A binder for this site has to solve several chemical problems at once. The target offers a greasy strip along its strands, ringed by acidic side chains, with a few basic ones close by and a glycine-rich tail that has little but backbone to hold. Oil, charge and hydrogen bonds must all land in the right places.

The target is ubiquitin-related modifier 1 (Urm1) from Pleosporineae, a small ubiquitin-like protein. The binder is a nanobody, whose three CDR loops do most of the touching. Every structure and every binding effect here comes from computation; none has been measured in a laboratory.

Target sequence: MSDDATIPITIEFSGGLEILFANQKKYNLSLPTKDESGEPATVAFLVRYLCDHIMKDPRKELFVLDDTVRPGILVLINEADWELEGEDKYQVQKDDHIMFVSTLHGG

Starting nanobody: QVQLQESGGGLVQAGGSLRLSCVASGRQVKYERNVWFRQAPGKERKFVAAILHVAPVDAESVKGRFTISRDNAKNTVHLQMNSLKPEDTAVYYCHSKRQEMKHSYWGKGTQVTVSS

This is the structural model for those sequences.
Amino acid sequence: MSDDATIPITIEFSGGLEILFANQKKYNLSLPTKDESGEPATVAFLVRYLCDHIMKDPRKELFVLDDTVRPGILVLINEADWELEGEDKYQVQKDDHIMFVSTLHGG
Amino acid sequence: QVQLQESGGGLVQAGGSLRLSCVASGRQVKYERNVWFRQAPGKERKFVAAILHVAPVDAESVKGRFTISRDNAKNTVHLQMNSLKPEDTAVYYCHSKRQEMKHSYWGKGTQVTVSS
Repeated sequence: MSDDATIPITIEFSGGLEILFANQKKYNLSLPTKDESGEPATVAFLVRYLCDHIMKDPRKELFVLDDTVRPGILVLINEADWELEGEDKYQVQKDDHIMFVSTLHGG
Repeated sequence: QVQLQESGGGLVQAGGSLRLSCVASGRQVKYERNVWFRQAPGKERKFVAAILHVAPVDAESVKGRFTISRDNAKNTVHLQMNSLKPEDTAVYYCHSKRQEMKHSYWGKGTQVTVSS
């Protein structure tokens, strides 16, 4: 194995955000269970991971502000609004389906 | 203060239709991200549909059956629900969030009950 423990998750982009990710709406990822500091992987880590390893477009500012998704992006964790799940502090779980919804121009 | 008020719920037979409305005060719906969520007994609130300016996004479980729309003149968001199934039985909540703001607002909910 070339990496530490990982978990399978599904990431989906909708509304135009997929343009930042090679126009691919759905990704099946093997996410490391630990972040850069060795703490359990959260949505905050997932967002950095997407920007660092998956995003092909250099315009990170259309997705992230202040180390979290831009406030106008709808984040759904297993169809629940992430506001109900702890937002970027939610610890990512095996088989989670996490969807990011917004237009590319913040609308 | 933003207030959201849902209406249009009720009892309907499977295969029927209902039209939900969410009237907003304190903010204009055209500047908000408007979302419908639903909560079945004992379950968490789950996404149904969102309207992003003019483009709708629907949950897979309701795709092709539900249509979210906005009436800016009446400051109202609608959810047209067709081909209803017993599985659609839930309290439906209107949810509003202004772009670039952390605060969001929920209505009190309207009950939809679909009998088989």

Residues are numbered sequentially along each chain, not by an antibody scheme. On the target, Leu74, Leu76, Met99 and Val101 form the greasy strip. Asp81, Glu83 and Glu85 supply negative charge on one side, Lys25 and Arg70 supply positive charge elsewhere, and the tail ends in Gly106 and Gly107. In the starting model, binder Arg33 reaches Gly72 and Ser102, Lys97 pairs with Glu83, and Glu100 pairs with Arg70. Framework residues Phe37, Lys46 and Phe47 cover the edge from Leu74 to Asp81.

Each step tries mutations on the running best, which changes only when a variant is predicted to bind better.

## Step 1: L52Y + K97F + Q99H

What consequence does L52Y + K97F + Q99H have for the binding of the nanobody to Urm1?

Prediction: Binding becomes much weaker, so the starting design remains the running best. Leu52, in CDR2, packs against target Val101 and Ser102. In CDR3, Lys97 forms a salt bridge with Glu83, and the Gln99 side chain hydrogen-bonds to the backbone of Gly106. The variant's model is too uncertain to show what replaces these contacts. Losing the positive charge opposite Glu83 may contribute, but the three mutations can't be separated.

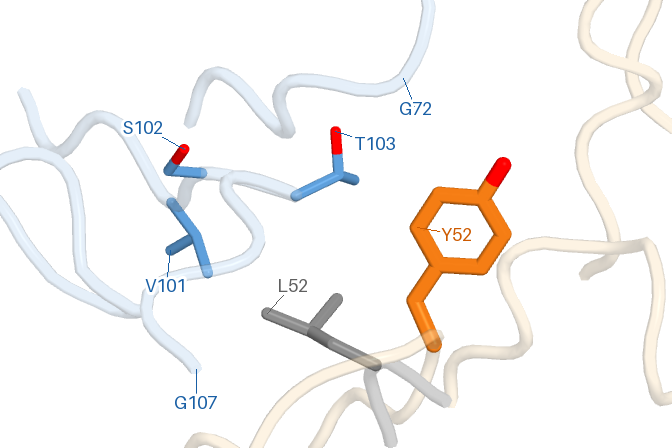
L52Y beside target residues Gly72, Val101, Ser102, Thr103 and Gly107, with the old side chain in gray, the new one in orange and the target in blue. In every panel, a dashed line is a polar contact in that particular model; the text goes by what most predictions agree on, which may be fewer bonds.

## Step 2: H53R + H95S + S104L

Does the H53R + H95S + S104L variant weaken or strengthen the association of the nanobody with the target?

Prediction: It weakens it, and the running best stays. His53 in CDR2 packs on target Gly107 and hydrogen-bonds to its backbone; Arg53 only grazes Thr103 and Gly106. In CDR3, Ser95 loses His95's light touch on Asp81 and Glu83. Leu104 gives up the serine side chain's hydrogen bond to Glu83, though it packs on Asp81 and bonds to Glu83 through its own backbone. A likely factor is that greasy leucine suits this acidic corner poorly.

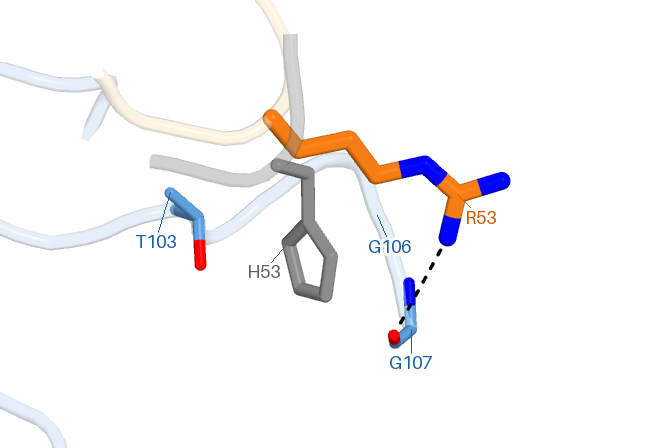
H53R in CDR2, near target residues Thr103, Gly106 and Gly107.

## Step 3: R33P + L52M + S104A

Would the R33P + L52M + S104A variant bind the target weaker than the running best, or stronger?

Prediction: Weaker, most likely, so nothing is carried forward. In CDR1, Arg33 hydrogen-bonds to the Gly72 backbone and to Ser102, while Pro33 just brushes Gly72. Met52 still packs on Val101 and exchanges Ser102 for Thr103. Ala104 loses the hydrogen bond to Glu83, and binder Val35 gains packing on Leu74. The probable cost is that polar contacts vanish at positions 33 and 104 with little packing in return there.

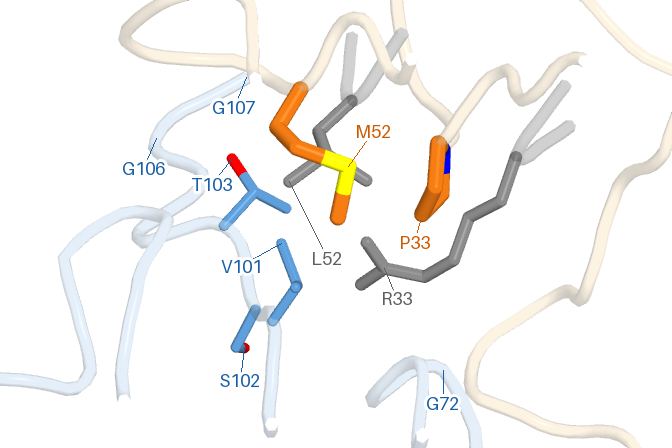
R33P and L52M facing target residues Gly72, Val101, Ser102, Thr103, Gly106 and Gly107.

## Step 4: H95K + E100T + S104Y

With H95K + E100T + S104Y, does the nanobody still hold onto the target as well as before?

Prediction: No, it holds on less well, and the running best is unchanged. Lys95 gains salt bridges with target Asp81 and Glu83, a sensible charge match. Against that, Thr100 loses Glu100's salt bridge with Arg70, and Tyr104 swaps a hydrogen bond to Glu83 for loose touches from Pro71 to Leu74 and on Glu83. Elsewhere, Val35 gains Leu74 and Val57 gains Ser14, but His53 leaves Gly107. Perhaps the new charge pairs simply don't repay the lost one.

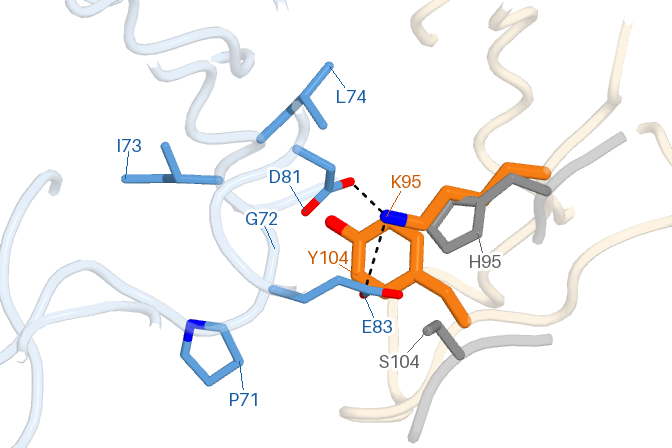
H95K and S104Y near target residues Pro71, Gly72, Ile73, Leu74, Asp81 and Glu83.

## Step 5: R33M + L52V

If the nanobody carried R33M + L52V, would its binding to the target get stronger?

Prediction: Yes, it would get stronger, and this pair becomes the new running best. Met33 gives up Arg33's hydrogen bonds and packs on target Leu74, Val101 and Ser102. Val52 packs on Gly15, Ser102 and Thr103. Around them, Val35 and Lys97 gain packing on Leu74, while Val57 moves from Val101 to Ser14. The likely reason is that an uncharged, greasy side chain at position 33 suits the strip better than arginine does, although L52V may share the credit.

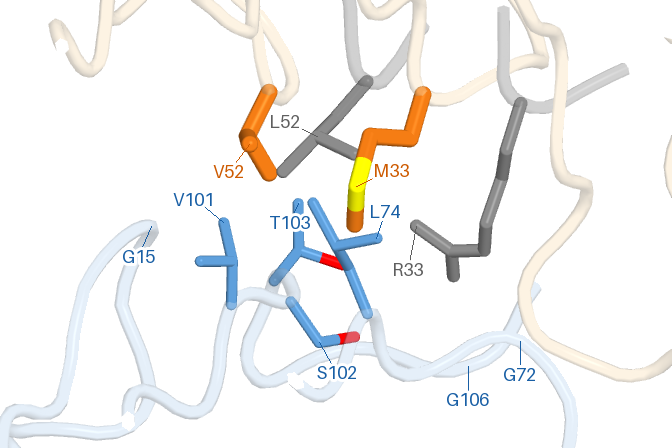
R33M and L52V against target residues Gly15, Gly72, Leu74, Val101, Ser102, Thr103 and Gly106.

## Step 6: V57A + E100I + M101L

What consequence does V57A + E100I + M101L have for the binding of the nanobody to the target?

Prediction: Binding becomes weaker, and the running best stays. Val57, at the end of CDR2, packs on target Ser14; Ala57 merely skims Ser14 and Met99. In CDR3, Glu100 now only brushes Pro71, and Ile100 packs on Gly106 instead. Leu101 repeats Met101's faint contact with Pro71 and Gly72, while Gln99 gains a backbone hydrogen bond to Arg70. Alanine's smaller size at position 57 may explain part of the loss.

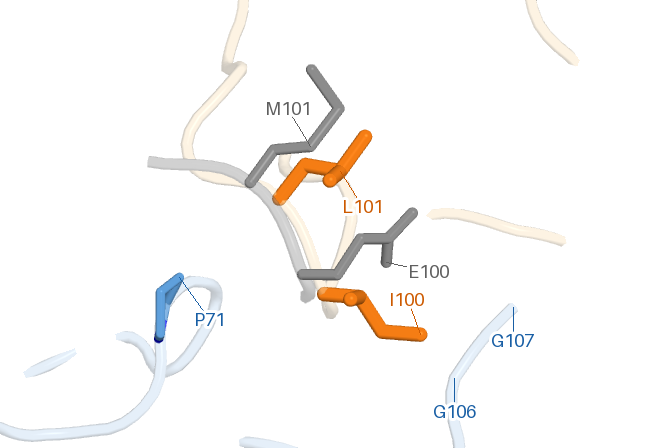
E100I and M101L in CDR3, near target residues Pro71, Gly106 and Gly107.

## Step 7: V35E + K97H + S104T

Does the V35E + K97H + S104T variant weaken or strengthen the nanobody's association with the target?

Prediction: It weakens it greatly, so the mutations are dropped. Val35 packs on target Leu74, and Glu35 is modelled in the same spot. His97 keeps Leu74 but loses Gly72, and Thr104 loses a slight touch on Glu83. Met33 gains Thr103 as Val52 loses Ser102. These contact changes look too small for so large a drop. One plausible cause is a charged glutamate pressed against greasy Leu74.

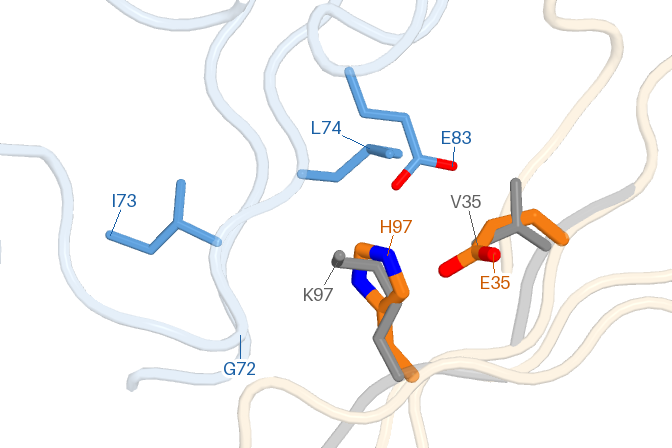
V35E and K97H around target residues Gly72, Ile73, Leu74 and Glu83.

## Step 8: V57E + Q99I + E100Y

Would the V57E + Q99I + E100Y variant bind the target weaker than the running best, or stronger?

Prediction: Probably neither; the two are roughly equal, and the running best is kept. Glu57 gains a salt bridge with target Lys25, a hydrogen bond to Ser14 and packing on Met99, but sits near like-charged Glu12. Ile99 trades a hydrogen bond to Ser102 for packing from Arg70 to the tail. Tyr100 packs on Arg70 and pairs backbone to backbone with Pro71, while Met33 loses Ser102. Repulsion from Glu12 may offset some of the gains.

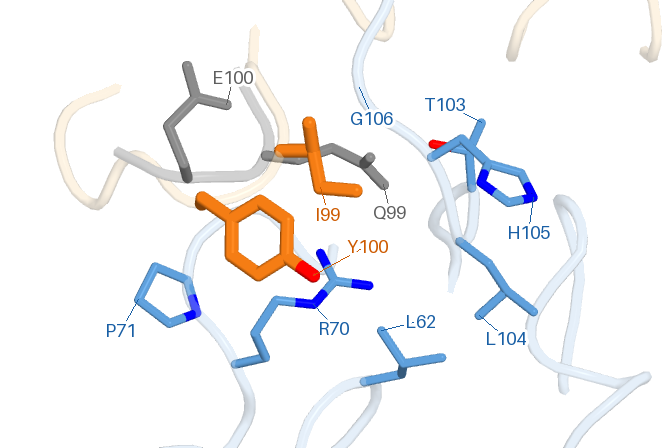
Q99I and E100Y near target residues Leu62, Arg70, Pro71, Thr103, Leu104, His105 and Gly106.

## Step 9: V52A + V57I + S104P

With V52A + V57I + S104P, does the nanobody still hold onto the target as well as before?

Prediction: No, it holds on less well, and the running best stands. Val52 packs on target Gly15, Ser102 and Thr103, but Ala52 keeps only Thr103. Ile57 holds Ser14 and adds Met99, and Pro104 grazes Glu83 just as serine did. Met33, His53 and Val54 pick up Thr103, His105 and Gly15 respectively. The smaller side chain at position 52 is a reasonable suspect, though not an isolated one.

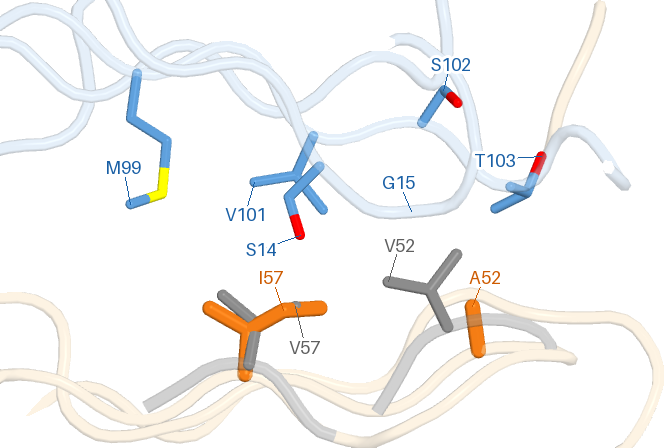
V52A and V57I beside target residues Ser14, Gly15, Met99, Val101, Ser102 and Thr103.

## Step 10: V52I + K97L + Q99A

If the nanobody carried V52I + K97L + Q99A, would its binding to the target get stronger?

Prediction: No, it would weaken instead, and the running best stays. Ile52 packs on target Gly15, Val101 and Thr103, losing Ser102. Leu97 keeps Leu74 but lets go of Gly72. Ala99 loses Gln99's hydrogen bond to Ser102 and only skims its neighbors. Met33 gains Thr103, and Val57 leaves Ser14. Gains and losses are mixed, and the contacts don't single out a cause.

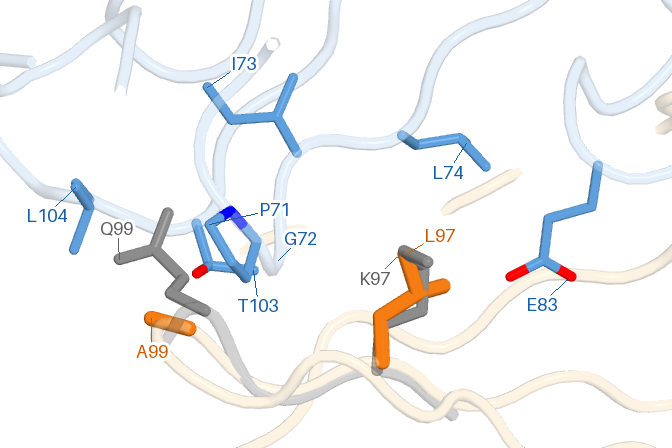
K97L and Q99A near target residues Pro71, Gly72, Ile73, Leu74, Glu83, Thr103 and Leu104.

## Step 11: E32D + A55E + E100Y

What consequence does E32D + A55E + E100Y have for the binding of the nanobody to the target?

Prediction: Binding becomes stronger, and all three mutations join the running best. Position 32 has no steady target contact before or after. In CDR2, Ala55 touches nothing, whereas Glu55 forms a salt bridge with target Lys25, despite having like-charged Glu18 nearby. Tyr100 replaces Glu100's faint touch on Pro71 with a two-way backbone pairing there, plus packing on Leu65 and Arg70. Phe37 gains Leu74 and Val57 gains Met99. The opposite charges of Glu55 and Lys25 probably help, but no variant isolates them.

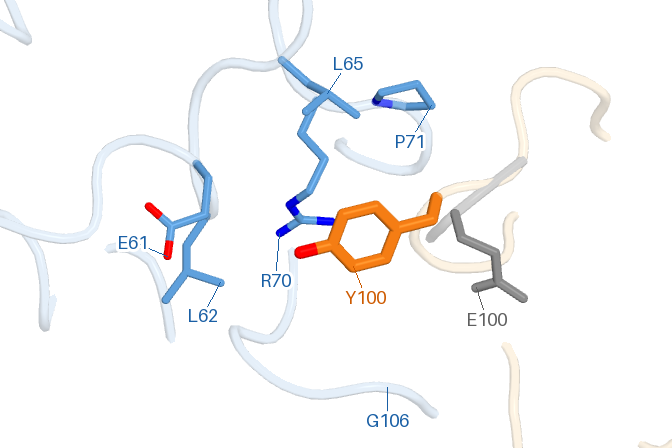
E100Y in CDR3, near target residues Glu61, Leu62, Leu65, Arg70, Pro71 and Gly106.

## Step 12: M33F + E55D + M101Y

Does the M33F + E55D + M101Y variant weaken or strengthen the association of the nanobody with the target?

Prediction: It weakens it greatly, leaving the running best in place. Phe33 keeps target Val101 and Ser102 but loses Leu74. Asp55 has no steady contact, so the salt bridge with Lys25 is gone. Tyr101 brushes Pro71 and Gly72 much as methionine did. Phe37, Val52 and Tyr100 also lose packing, on Leu74, Ser102 and Leu65. Aspartate carries the same charge as glutamate but is shorter, which may be why it misses Lys25.

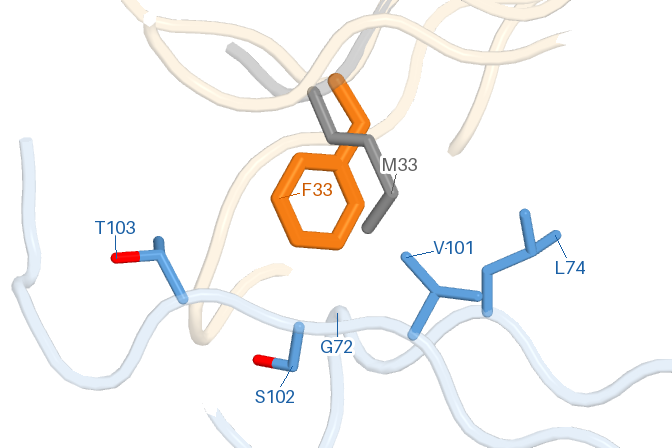
M33F in CDR1, against target residues Gly72, Leu74, Val101, Ser102 and Thr103.

## Step 13: K97M + Q99A + S104R

Would the K97M + Q99A + S104R variant bind the target weaker than the running best, or stronger?

Prediction: Stronger, most likely, and it becomes the new running best. Met97 packs on target Gly72 and Leu74, as lysine did, and adds Ile73. Ala99 loses Gln99's packing on Arg70 and its hydrogen bond to the Thr103 backbone. Ser104 had no steady contact, but Arg104 forms salt bridges with Asp81 and Glu83. Tyr100 leaves Leu65, packs on Leu104 and His105, and its side chain hydrogen-bonds to the Leu104 backbone. Phe37 loses Leu74 and Val52 loses Ser102. Arginine's positive charge in an acidic corner is a likely contributor.

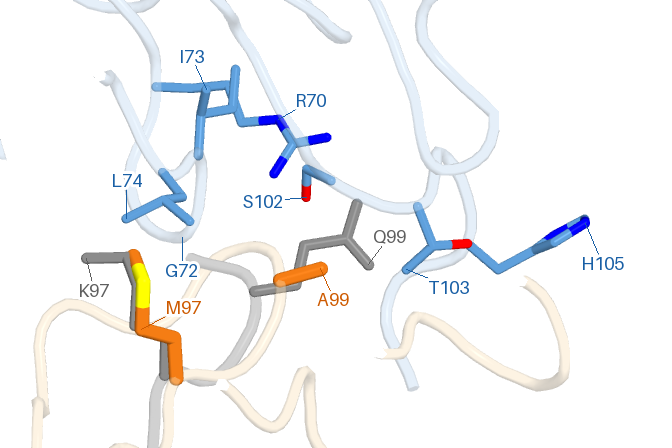
K97M and Q99A near target residues Arg70, Gly72, Ile73, Leu74, Ser102, Thr103 and His105.

## Step 14: V52I + M97V + Y100F

With V52I + M97V + Y100F, does the nanobody still hold onto the target as well as before?

Prediction: No, it holds on less well, and the running best is kept. Ile52 keeps target Gly15 and Thr103 and adds Ser102. Val97 retains Gly72 but loses Ile73 and Leu74. Phe100 keeps its packing and backbone pairing and adds Leu62, yet loses the hydrogen bond to the Leu104 backbone. Arg104 also packs less on Glu83. Phenylalanine has no hydroxyl to make that bond, which may be part of the cost.

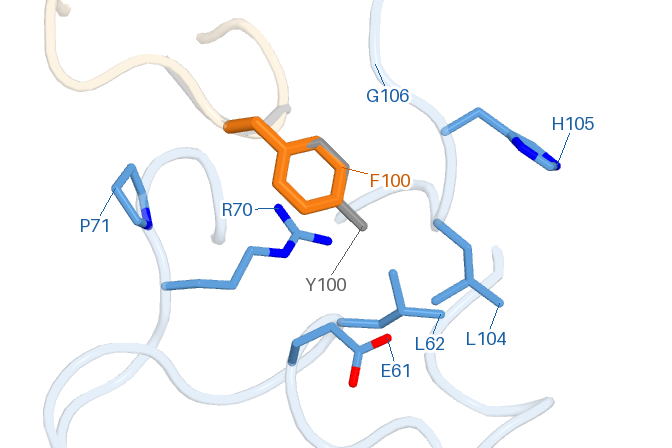
Y100F near target residues Glu61, Leu62, Arg70, Pro71, Leu104, His105 and Gly106.

## Step 15: V57Y + Y100F + R104S

If the nanobody carried V57Y + Y100F + R104S, would its binding to the target get stronger?

Prediction: No, it would weaken instead, so the running best stays. Tyr57 keeps target Ser14 and Met99, and adds packing on Gly15 and a hydrogen bond to its backbone. Phe100 again loses the bond to the Leu104 backbone. Ser104 makes no steady contact, so both salt bridges disappear. Val52, Met97 and Lys102 lose packing on Thr103, Ile73 and Pro71, while binder Glu60 gains a backbone hydrogen bond to Glu79. Neutral serine can't replace arginine's charge, a likely part of the loss.

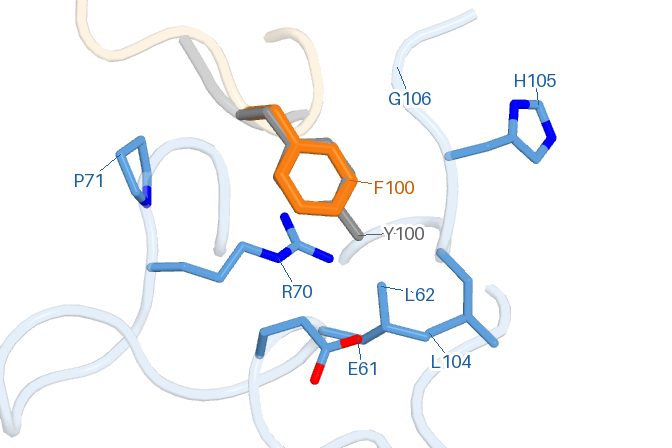
Y100F, here alongside V57Y and R104S, near target residues Glu61, Leu62, Arg70, Pro71, Leu104, His105 and Gly106.

## Step 16: A99L + M101F + R104N

What consequence does A99L + M101F + R104N have for the binding of the nanobody to the target?

Prediction: Binding becomes weaker, and the running best is unchanged. Leu99 turns alanine's light touches into packing on target Arg70 and His105. Phe101 loses Met101's two-way backbone pairing with Gly72, and Asn104 loses the salt bridges with Asp81 and Glu83. Tyr100 also loses its contacts with Leu104, and Met97 loses Ile73, while His53 gains Gly107. Asparagine is polar but uncharged, so it probably serves the acidic corner less well than arginine.

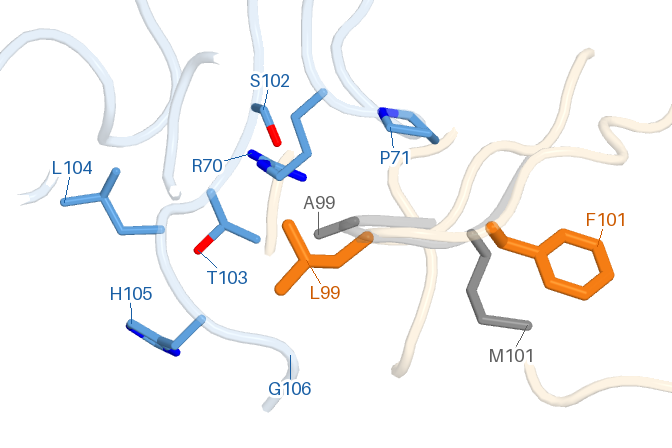
A99L and M101F near target residues Arg70, Pro71, Ser102, Thr103, Leu104, His105 and Gly106.

## The overall best

The best design is the one from step 13, carrying R33M, L52V, E32D, A55E, E100Y, K97M, Q99A and S104R. It is predicted to bind far more strongly than the starting nanobody.

Final nanobody: QVQLQESGGGLVQAGGSLRLSCVASGRQVKYDMNVWFRQAPGKERKFVAAIVHVEPVDAESVKGRFTISRDNAKNTVHLQMNSLKPEDTAVYYCHSMRAYMKHRYWGKGTQVTVSS

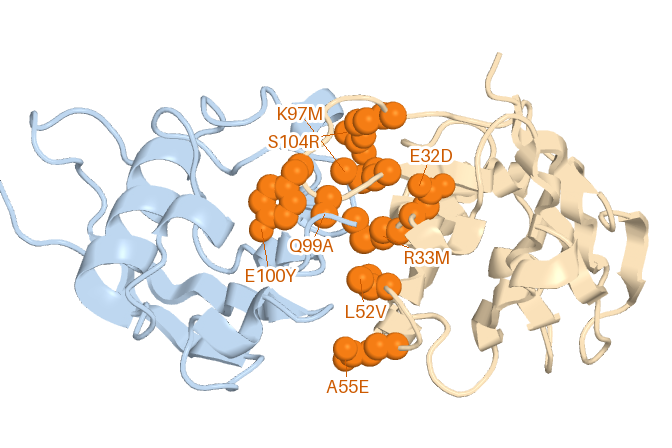
The whole final complex, with the target in pale blue, the binder in pale orange and the side chains that differ from the start as orange spheres.

## What this target wants from a binder

The predictions favor a greasy center with charges placed around it. Binder positions 33, 35 and 97 face target Leu74 and its neighbors. Methionine at 33 and 97 and valine at 35 appear in the best design, while variants with proline or phenylalanine at 33, or glutamate at 35, fare worse. Positions 52 and 57 appear to want modest nonpolar side chains: variants with alanine at either one are predicted weaker, though always alongside other changes.

Charge should answer charge. Glutamate at 55 reaches Lys25, and the variant with shorter aspartate loses that contact. Arginine at 104 meets Asp81 and Glu83, and both variants that replace it with a neutral side chain are predicted weaker. Tyrosine at 100 combines packing on Arg70 with a hydrogen bond to the tail's backbone, and the phenylalanine variants lose that bond. The unchanged framework residues Phe37, Lys46 and Phe47 keep hold of the edge from Leu74 to Asp81.

Position 99 remains unsettled, since alanine appears in both a weaker variant and the best one. Because mutations were always tried together, these lessons are best read as well-supported guesses about each position, not proof.